A nanobody against dynein light chain

An arginine near the N-terminus of dynein light chain sat in an exposed strand, offering a binder its backbone, a long aliphatic stem and a charged tip. That strand and a neighbouring helix formed the site for a 126-residue nanobody. All structures and outcomes here came from computation, and none from experiment.

Target sequence: MSLRKIIIKHLDMSQEMQKDALDIASQALDKFCIEKHIAAYIKKEFDKKYGPFWHCVVGRNFGSCVTHKANHFIYFYLSQIAILLFKAD

Starting nanobody: QVQLVESGGGLVQAGGSLRLSCAVSGRTSSIFSVGWFRQAPGKEREFVAGILLNIGYTYVADSAKGRFTISRDNAKNSVYLQMDSLKPEDTALYYCAADADRRVVDFGVPDGYDYWGQGTQVTVSS

A model of the two together, with the target as the first chain:
Amino acid sequence: MSLRKIIIKHLDMSQEMQKDALDIASQALDKFCIEKHIAAYIKKEFDKKYGPFWHCVVGRNFGSCVTHKANHFIYFYLSQIAILLFKAD
Amino acid sequence: QVQLVESGGGLVQAGGSLRLSCAVSGRTSSIFSVGWFRQAPGKEREFVAGILLNIGYTYVADSAKGRFTISRDNAKNSVYLQMDSLKPEDTALYYCAADADRRVVDFGVPDGYDYWGQGTQVTVSS
Repeated sequence: MSLRKIIIKHLDMSQEMQKDALDIASQALDKFCIEKHIAAYIKKEFDKKYGPFWHCVVGRNFGSCVTHKANHFIYFYLSQIAILLFKAD
Repeated sequence: QVQLVESGGGLVQAGGSLRLSCAVSGRTSSIFSVGWFRQAPGKEREFVAGILLNIGYTYVADSAKGRFTISRDNAKNSVYLQMDSLKPEDTALYYCAADADRRVVDFGVPDGYDYWGQGTQVTVSS
């Protein structure tokens, strides 16, 4: 339960942003159980720190195809939950 | 080859503090994560805290949350465990361990770490 597994699938993101993505996702998982609420929390925190308009998808089994701004993309698993976070423009 | 050397253990009164160091040497650029584990006599090794070295993301076990802080100094190739508000239950041999896997990290699984130190003893008196 307290153990944490991380799998980084793809990223194009600065190390500072990567740390924030992992930290904020961890906070979201501690606060919320519903995937939509987890996604909303992560998106809102990134909008606050890095400016709008970030997009976040959270789930256990989904496909995705997105176009993203350079250096503004991360796709990772945290505790068996897939998290896609990116900025299109 | 990577070598890990722990230091900073000792005897301290309950409520006190200690700072453990894990010096990493050898092919240090290959290390992705470092974890601290502890083992009391007759018990299995227990995860305490871990850090992703380049990213700086940290994770602390529930038993140590709010009391222990893990940090790094990449220039010195060192990882630190600051232990505050120590309890007799924290008495154990403390190990640092390192993992070279850059894509998958499972902090709490000892078998997931490639390199281990010899340990440093922490004893907390009541």

Numbering runs sequentially along each chain, with no antibody scheme. At the start, CDR3 paired with the target's strand through backbone hydrogen bonds to Arg4, Ile6 and Ile8, while CDR2 reached the helix. Throughout, changed residues are the nanobody's, and the residues they touched are the target's.

The first mutant carried Asn54→Ser, Ile55→Met, Gly56→Val and Tyr59→Thr in CDR2. Ile55 had packed against Gln18, Lys19 and Leu22, and Tyr59 against Leu3 and Arg4, while Asn54 and Gly56 grazed the helix. It ranked far worse than the start and could not be placed reliably. Threonine may have been too short to replace the ring.

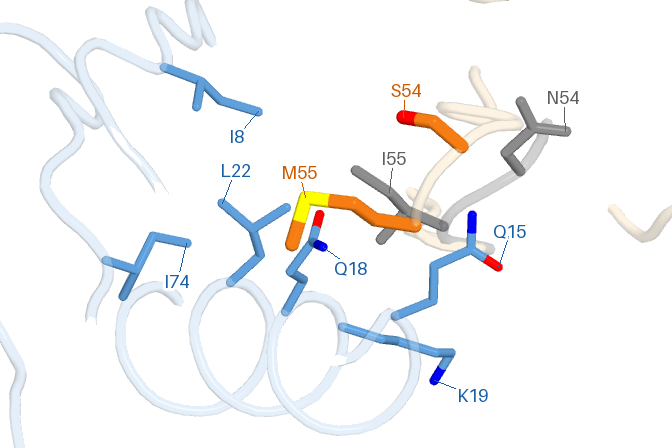
Ile55→Met and Asn54→Ser, overlaid on the earlier pose near Gln15, Gln18, Lys19 and Leu22, with old side chains gray, new ones orange and target residues blue. Dashes in these pictures mark polar contacts in a single prediction; the discussion ignores those that don't recur across predictions.

Val105→Gln, Asp106→Lys and Phe107→Ile altered the CDR3 stretch lying along Ile6, Lys5 and Arg4, respectively. Together they were expected to reduce affinity greatly, and no dependable pose emerged. A lysine beside the target's Lys5 plausibly brought charge repulsion.

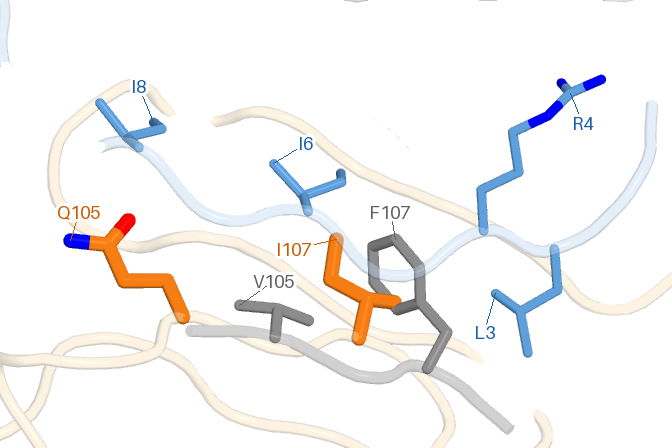
Val105→Gln and Phe107→Ile beside Leu3, Arg4, Ile6 and Ile8.

Next came Phe32→Lys in CDR1, with Gly56→Gln, Val104→Leu and Asp106→Trp. The first two residues had brushed Ile8 and Lys19; Val104 had rested on Ile7, and Asp106 on Lys5. This mutant ranked much worse, its placement uncertain. Larger side chains may have crowded the paired strands.

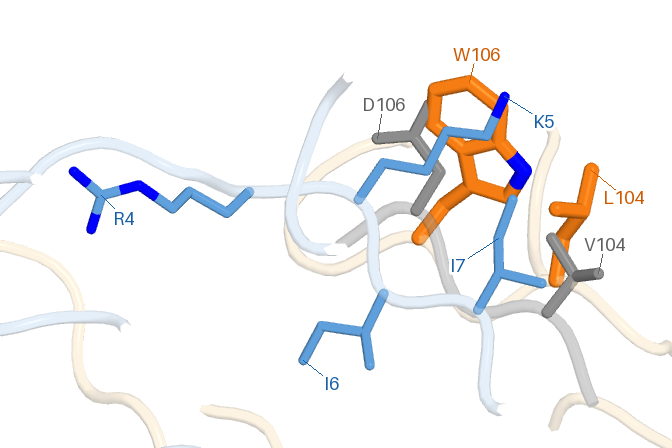
Val104→Leu and Asp106→Trp near Lys5 and Ile7.

Asn54→Val, Gly56→Trp, Tyr59→Leu and Asp106→Gly replaced light contacts with Gln15 and Lys19 and firmer ones with Leu3, Arg4 and Lys5. The ranking fell steeply, with no trustworthy complex. Glycine at 106 could have loosened the strand, and tryptophan at 56 distorted CDR2.

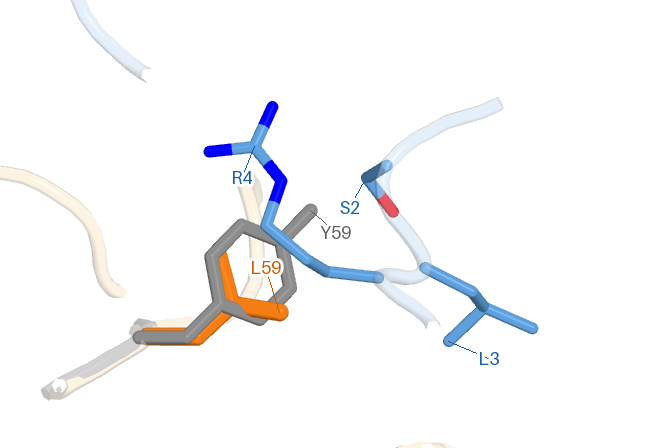
Tyr59→Leu, overlaid on the earlier pose near Ser2, Leu3 and Arg4.

Another mutant combined Leu52→Ile, Arg103→Gly and Val109→Arg. Leu52 had skimmed Ile6 and Leu22, Arg103 had a backbone hydrogen bond to Ile8, and Val109 had no steady partner. It ranked better and became the working design. Ile52 behaved as before, Gly103 kept the backbone bond, and Arg109 reached Ser2, while Ile55 traded Leu22 for Gln15. Longer reach at 109 or less positive charge beside a basic strand may have helped, though neither was tested alone.

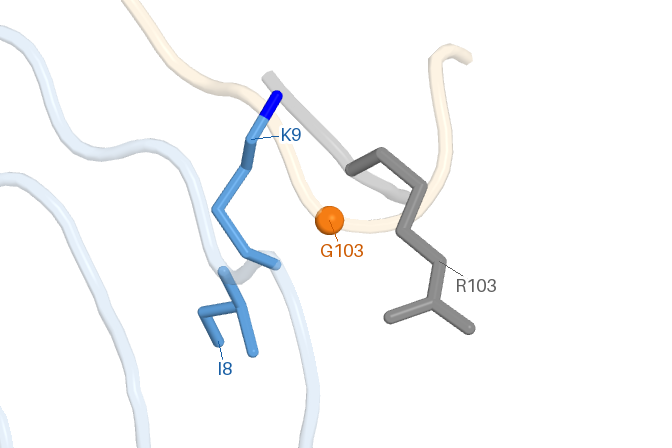
Arg103→Gly beside Ile8 and Lys9.

Ile55→Trp, Tyr57→Ser, Val105→Phe and Asp106→Pro followed. Ile55 had lain on the helix, and Tyr57 had packed on Ile6, Leu22 and Asp23 and hydrogen-bonded to Ser26. Val105 had paired with Ile6, and Asp106 had bonded to Ser2 and touched Lys5. The mutant ranked far worse and adopted a different pose. Trp55 moved to Ile8 and Leu11, Ser57 bonded to Gln18, and Pro106 met Met1 and Leu3. Phe105 paired with Arg4 and packed on Leu22, Asp23, Ser26 and Leu78, suggesting that the strand had slipped and this ring had filled the space Tyr57 vacated.

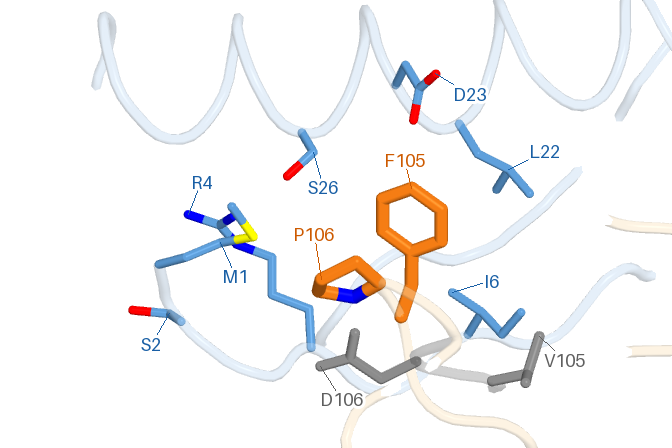
Val105→Phe and Asp106→Pro near Met1, Arg4, Leu22 and Ser26, with the old binder overlaid on the new pose.

Ile52→Leu restored the original residue near Ile6 and Leu22, accompanied by Gly103→Leu and Phe107→Ile. Gly103 had paired with Ile8, and Phe107 with Leu3 and Arg4. Predicted affinity dropped sharply, and the pose was unresolved. Since Leu52 and a large residue at 103 had both been tolerated at the start, losing the ring against Arg4 was a plausible cause.

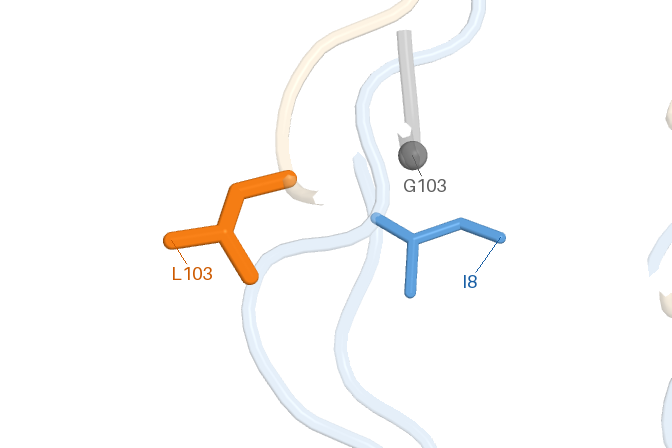
Gly103→Leu beside Ile8.

Ile55→Leu and Tyr57→Met changed the main contacts with the helix, and Val104→Tyr the contact with Ile7. The result ranked far below the working design, without a credible pose. Methionine could not reproduce the tyrosine's flat ring or hydroxyl, which may have mattered.

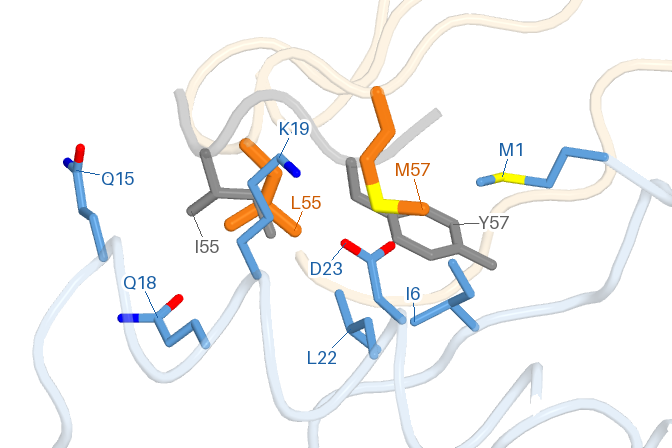
Tyr57→Met and Ile55→Leu near Ile6, Gln18, Lys19, Leu22 and Asp23.

Ile55→Val and Tyr57→Trp kept the chemical class of both residues, the first spanning Gln15, Gln18 and Lys19 and the second bridging strand and helix. The pair was expected to reduce affinity substantially. Val55 retained only Gln18. Trp57 still packed on Ile6, Leu22 and Asp23, but hydrogen-bonded to Asp23 instead of Ser26. The helix apparently demanded a precise fit, though either change could have been responsible.

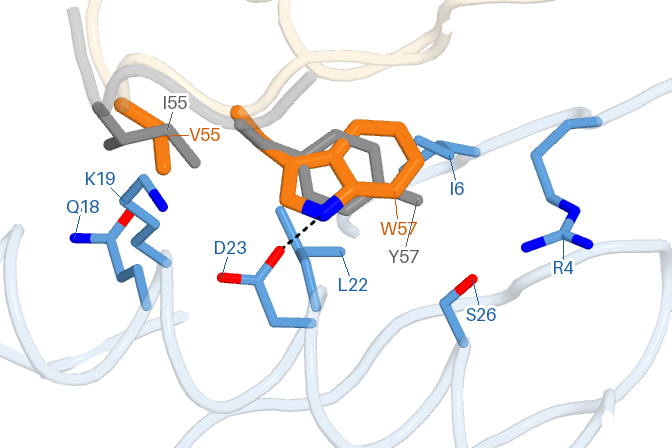
Tyr57→Trp and Ile55→Val near Ile6, Gln18, Asp23 and Ser26.

Phe32→Tyr and Pro110→Glu involved residues with no steady target contact in the working design. This mutant ranked better, and both changes were carried forward. Tyr32 grazed Ile8 and Glu110 had no lasting partner, but the nanobody's Gly108 gained a backbone hydrogen bond to Met1, which Arg109 now also touched. Removing proline may have let CDR3 follow the target's N-terminus further.

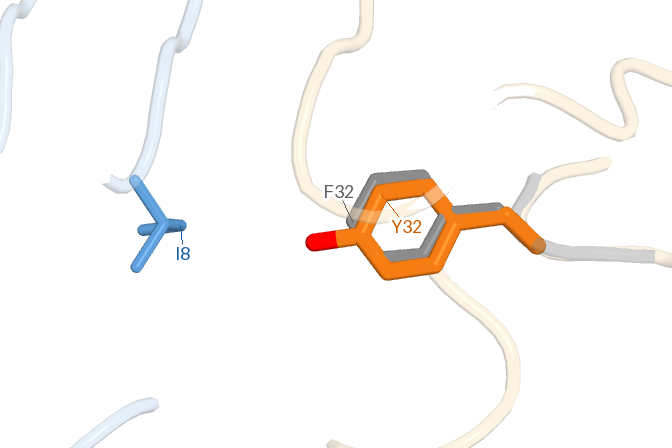
Phe32→Tyr near Ile8.

Ile31→Val in CDR1 came with Ala100→Val, Arg102→Lys and Gly112→Ala in CDR3, all at positions without steady target contact. The set was expected to enhance affinity and became the working design. The new residues made no steady contacts either, so contacts did not explain the gain; firmer loops were one possibility.

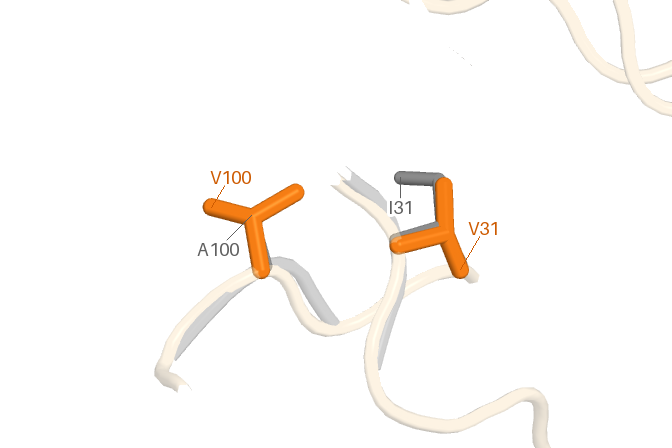
Ile31→Val and Ala100→Val, with no target residue close enough to draw.

Tyr32→Gln, Tyr57→Glu, Tyr59→His and Phe107→Asn put polar side chains at aromatic positions. Tyr32 had brushed Ile8, the other three had all engaged Arg4, and Tyr57 had also held the helix. The mutant ranked much worse and had no convincing placement. Nonpolar packing was probably lost, and Glu57 may have been repelled by the target's Asp23.

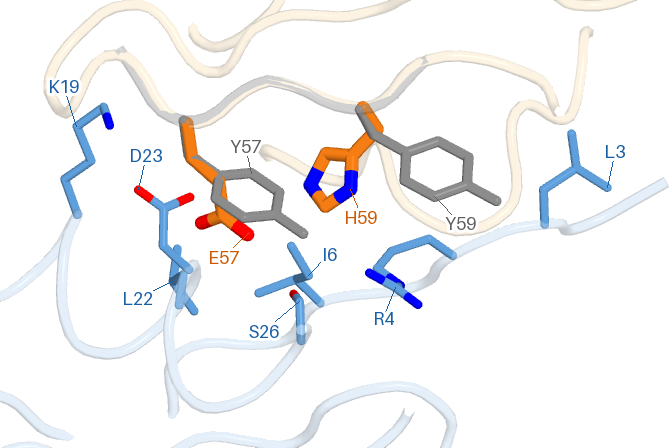
Tyr57→Glu and Tyr59→His, overlaid on the earlier pose near Arg4, Leu22, Asp23 and Ser26.

Asn54→Tyr and Gly56→Arg enlarged residues skimming Gln15 and Lys19, while Val105→Trp and Asp106→Asn altered those on Ile6, Ser2 and Lys5. A large loss of affinity was predicted, with the pose left in doubt. Tryptophan may not have fitted against the strand, and arginine would have put like charges together at Lys19.

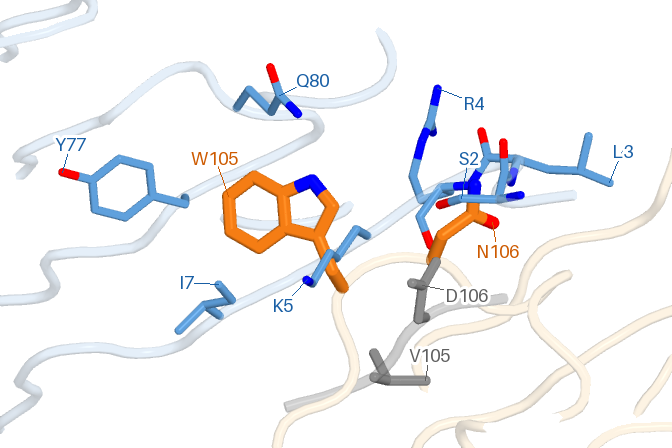
Val105→Trp and Asp106→Asn, overlaid on the earlier pose near Ser2, Arg4 and Lys5.

Tyr32→Leu, Ile55→Asp, Tyr59→Ile and Asp106→Leu affected contacts with Ile8, the helix, Leu3 and Arg4, and Ser2 and Lys5, respectively. This combination ranked far worse and yielded no reliable complex. Aspartate was likely a poor packing residue at 55, and the side chain of Leu106 could not hydrogen-bond to Ser2.

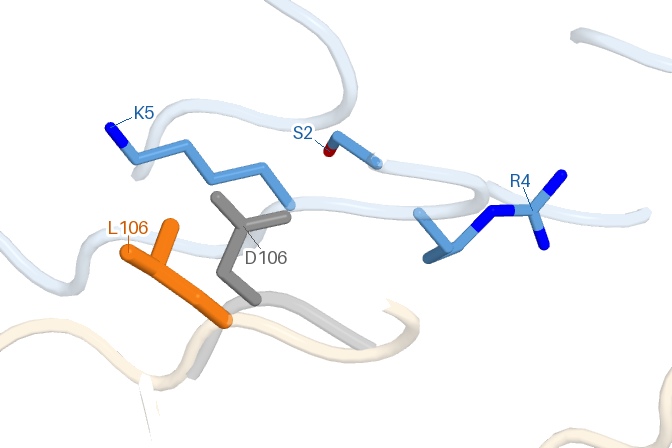
Asp106→Leu, overlaid on the earlier pose near Ser2, Arg4 and Lys5.

Tyr57→Ser shortened the bridge between strand and helix, while Gly103→Asn, Phe107→Tyr and Gly108→His changed backbone partners of Ile8, Leu3 and Arg4, and Met1. The ranking dropped a long way, and the nanobody's position was unclear. Serine presumably left a gap over Ile6 and Leu22, so the modest change at 107 could not be judged.

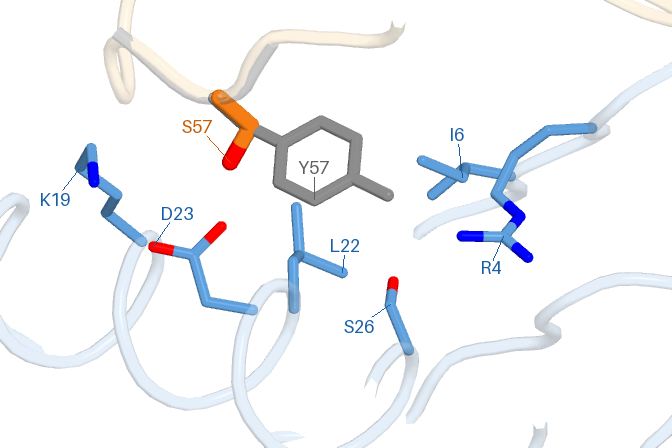
Tyr57→Ser, overlaid on the earlier pose near Arg4, Ile6, Leu22 and Ser26.

Val105→Leu, Asp106→Asn and Arg109→Leu replaced residues touching Ile6, Ser2 and Lys5, and Met1 and Ser2. They were expected to reduce affinity greatly, and no settled pose was found. Leucine favors strands less than valine does, and asparagine lacks the negative charge that may have complemented Lys5.

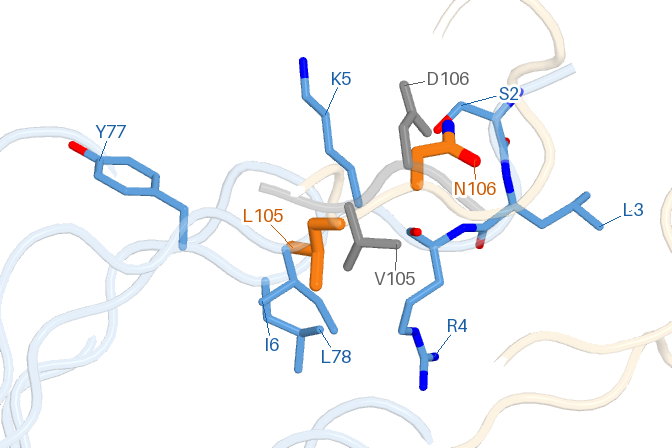
Val105→Leu and Asp106→Asn, overlaid on the earlier pose near Ser2, Lys5 and Ile6.

Tyr59→Arg came with Gly103→Ala, Gly108→Glu and Arg109→Tyr. Tyr59 had covered Leu3 and Arg4, the glycines had paired with Ile8 and Met1, and Arg109 had lain on Met1 and Ser2. The mutant ranked far worse, with no believable placement. Arg59 may have repelled Arg4, and position 108 may have needed glycine's flexibility.

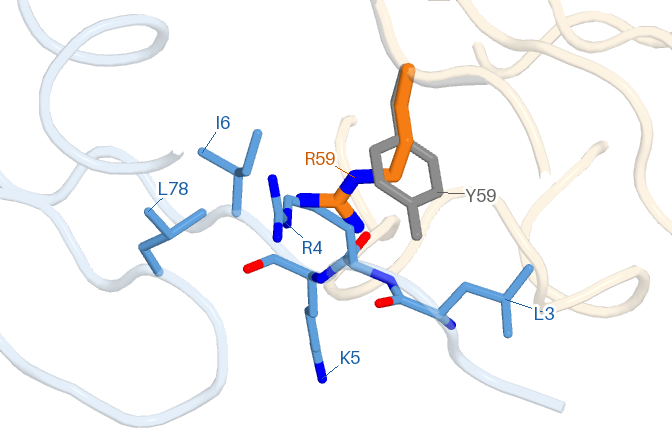
Tyr59→Arg, overlaid on the earlier pose near Leu3 and Arg4.

Ile55→Leu, Val105→Ile, Asp106→Asn and Arg109→Gln were conservative changes at contacts with the helix, Ile6, Ser2 and Lys5, and Met1 and Ser2. Predicted affinity fell heavily, and the pose was uncertain. Small mismatches may have added up, or the lost charge at 106 may have dominated.

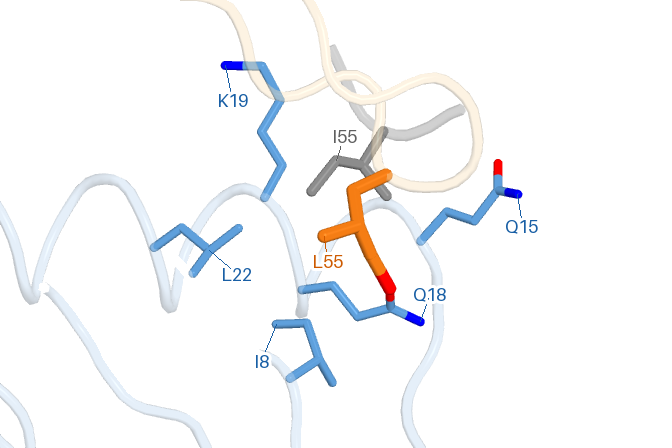
Ile55→Leu near Gln15, Gln18, Lys19 and Leu22.

The best design overall ranked far better than the start. It carried Ile31→Val, Phe32→Tyr, Leu52→Ile, Ala100→Val, Arg102→Lys, Arg103→Gly, Val109→Arg, Pro110→Glu and Gly112→Ala, and its interface was predicted with confidence.

Final nanobody: QVQLVESGGGLVQAGGSLRLSCAVSGRTSSVYSVGWFRQAPGKEREFVAGIILNIGYTYVADSAKGRFTISRDNAKNSVYLQMDSLKPEDTALYYCAADVDKGVVDFGREDAYDYWGQGTQVTVSS

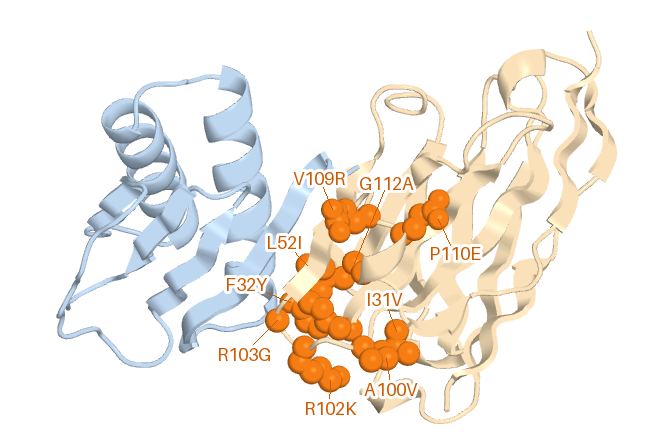
The final complex, with the target pale blue, the binder pale orange and side chains that differ from the start as orange spheres.

The predictions favored a binder whose CDR3 backbone paired with the target from Met1 to Ile8. Along it, they favored glycine at 103 and 108, compact valines at 104 and 105 against Ile7 and Ile6, aspartate at 106 by Ser2 and Lys5, phenylalanine at 107 on Arg4, and arginine at 109 over Met1 and Ser2. In CDR2 they favored Ile55 on the helix, Tyr57 for its ring packing and hydrogen bonds to Arg4 and Ser26, and Tyr59 over Leu3 and Arg4, with the framework's Phe47 also touching Leu3.

The predictions disfavored mutants that removed these rings, added bulk along the paired strand, lost the acid at 106 or brought positive charge against the target's basic residues. Because changes always came in groups, these preferences for individual positions remained inferences. Gains came from keeping the central side chains and adjusting the interface edges and the loops behind them.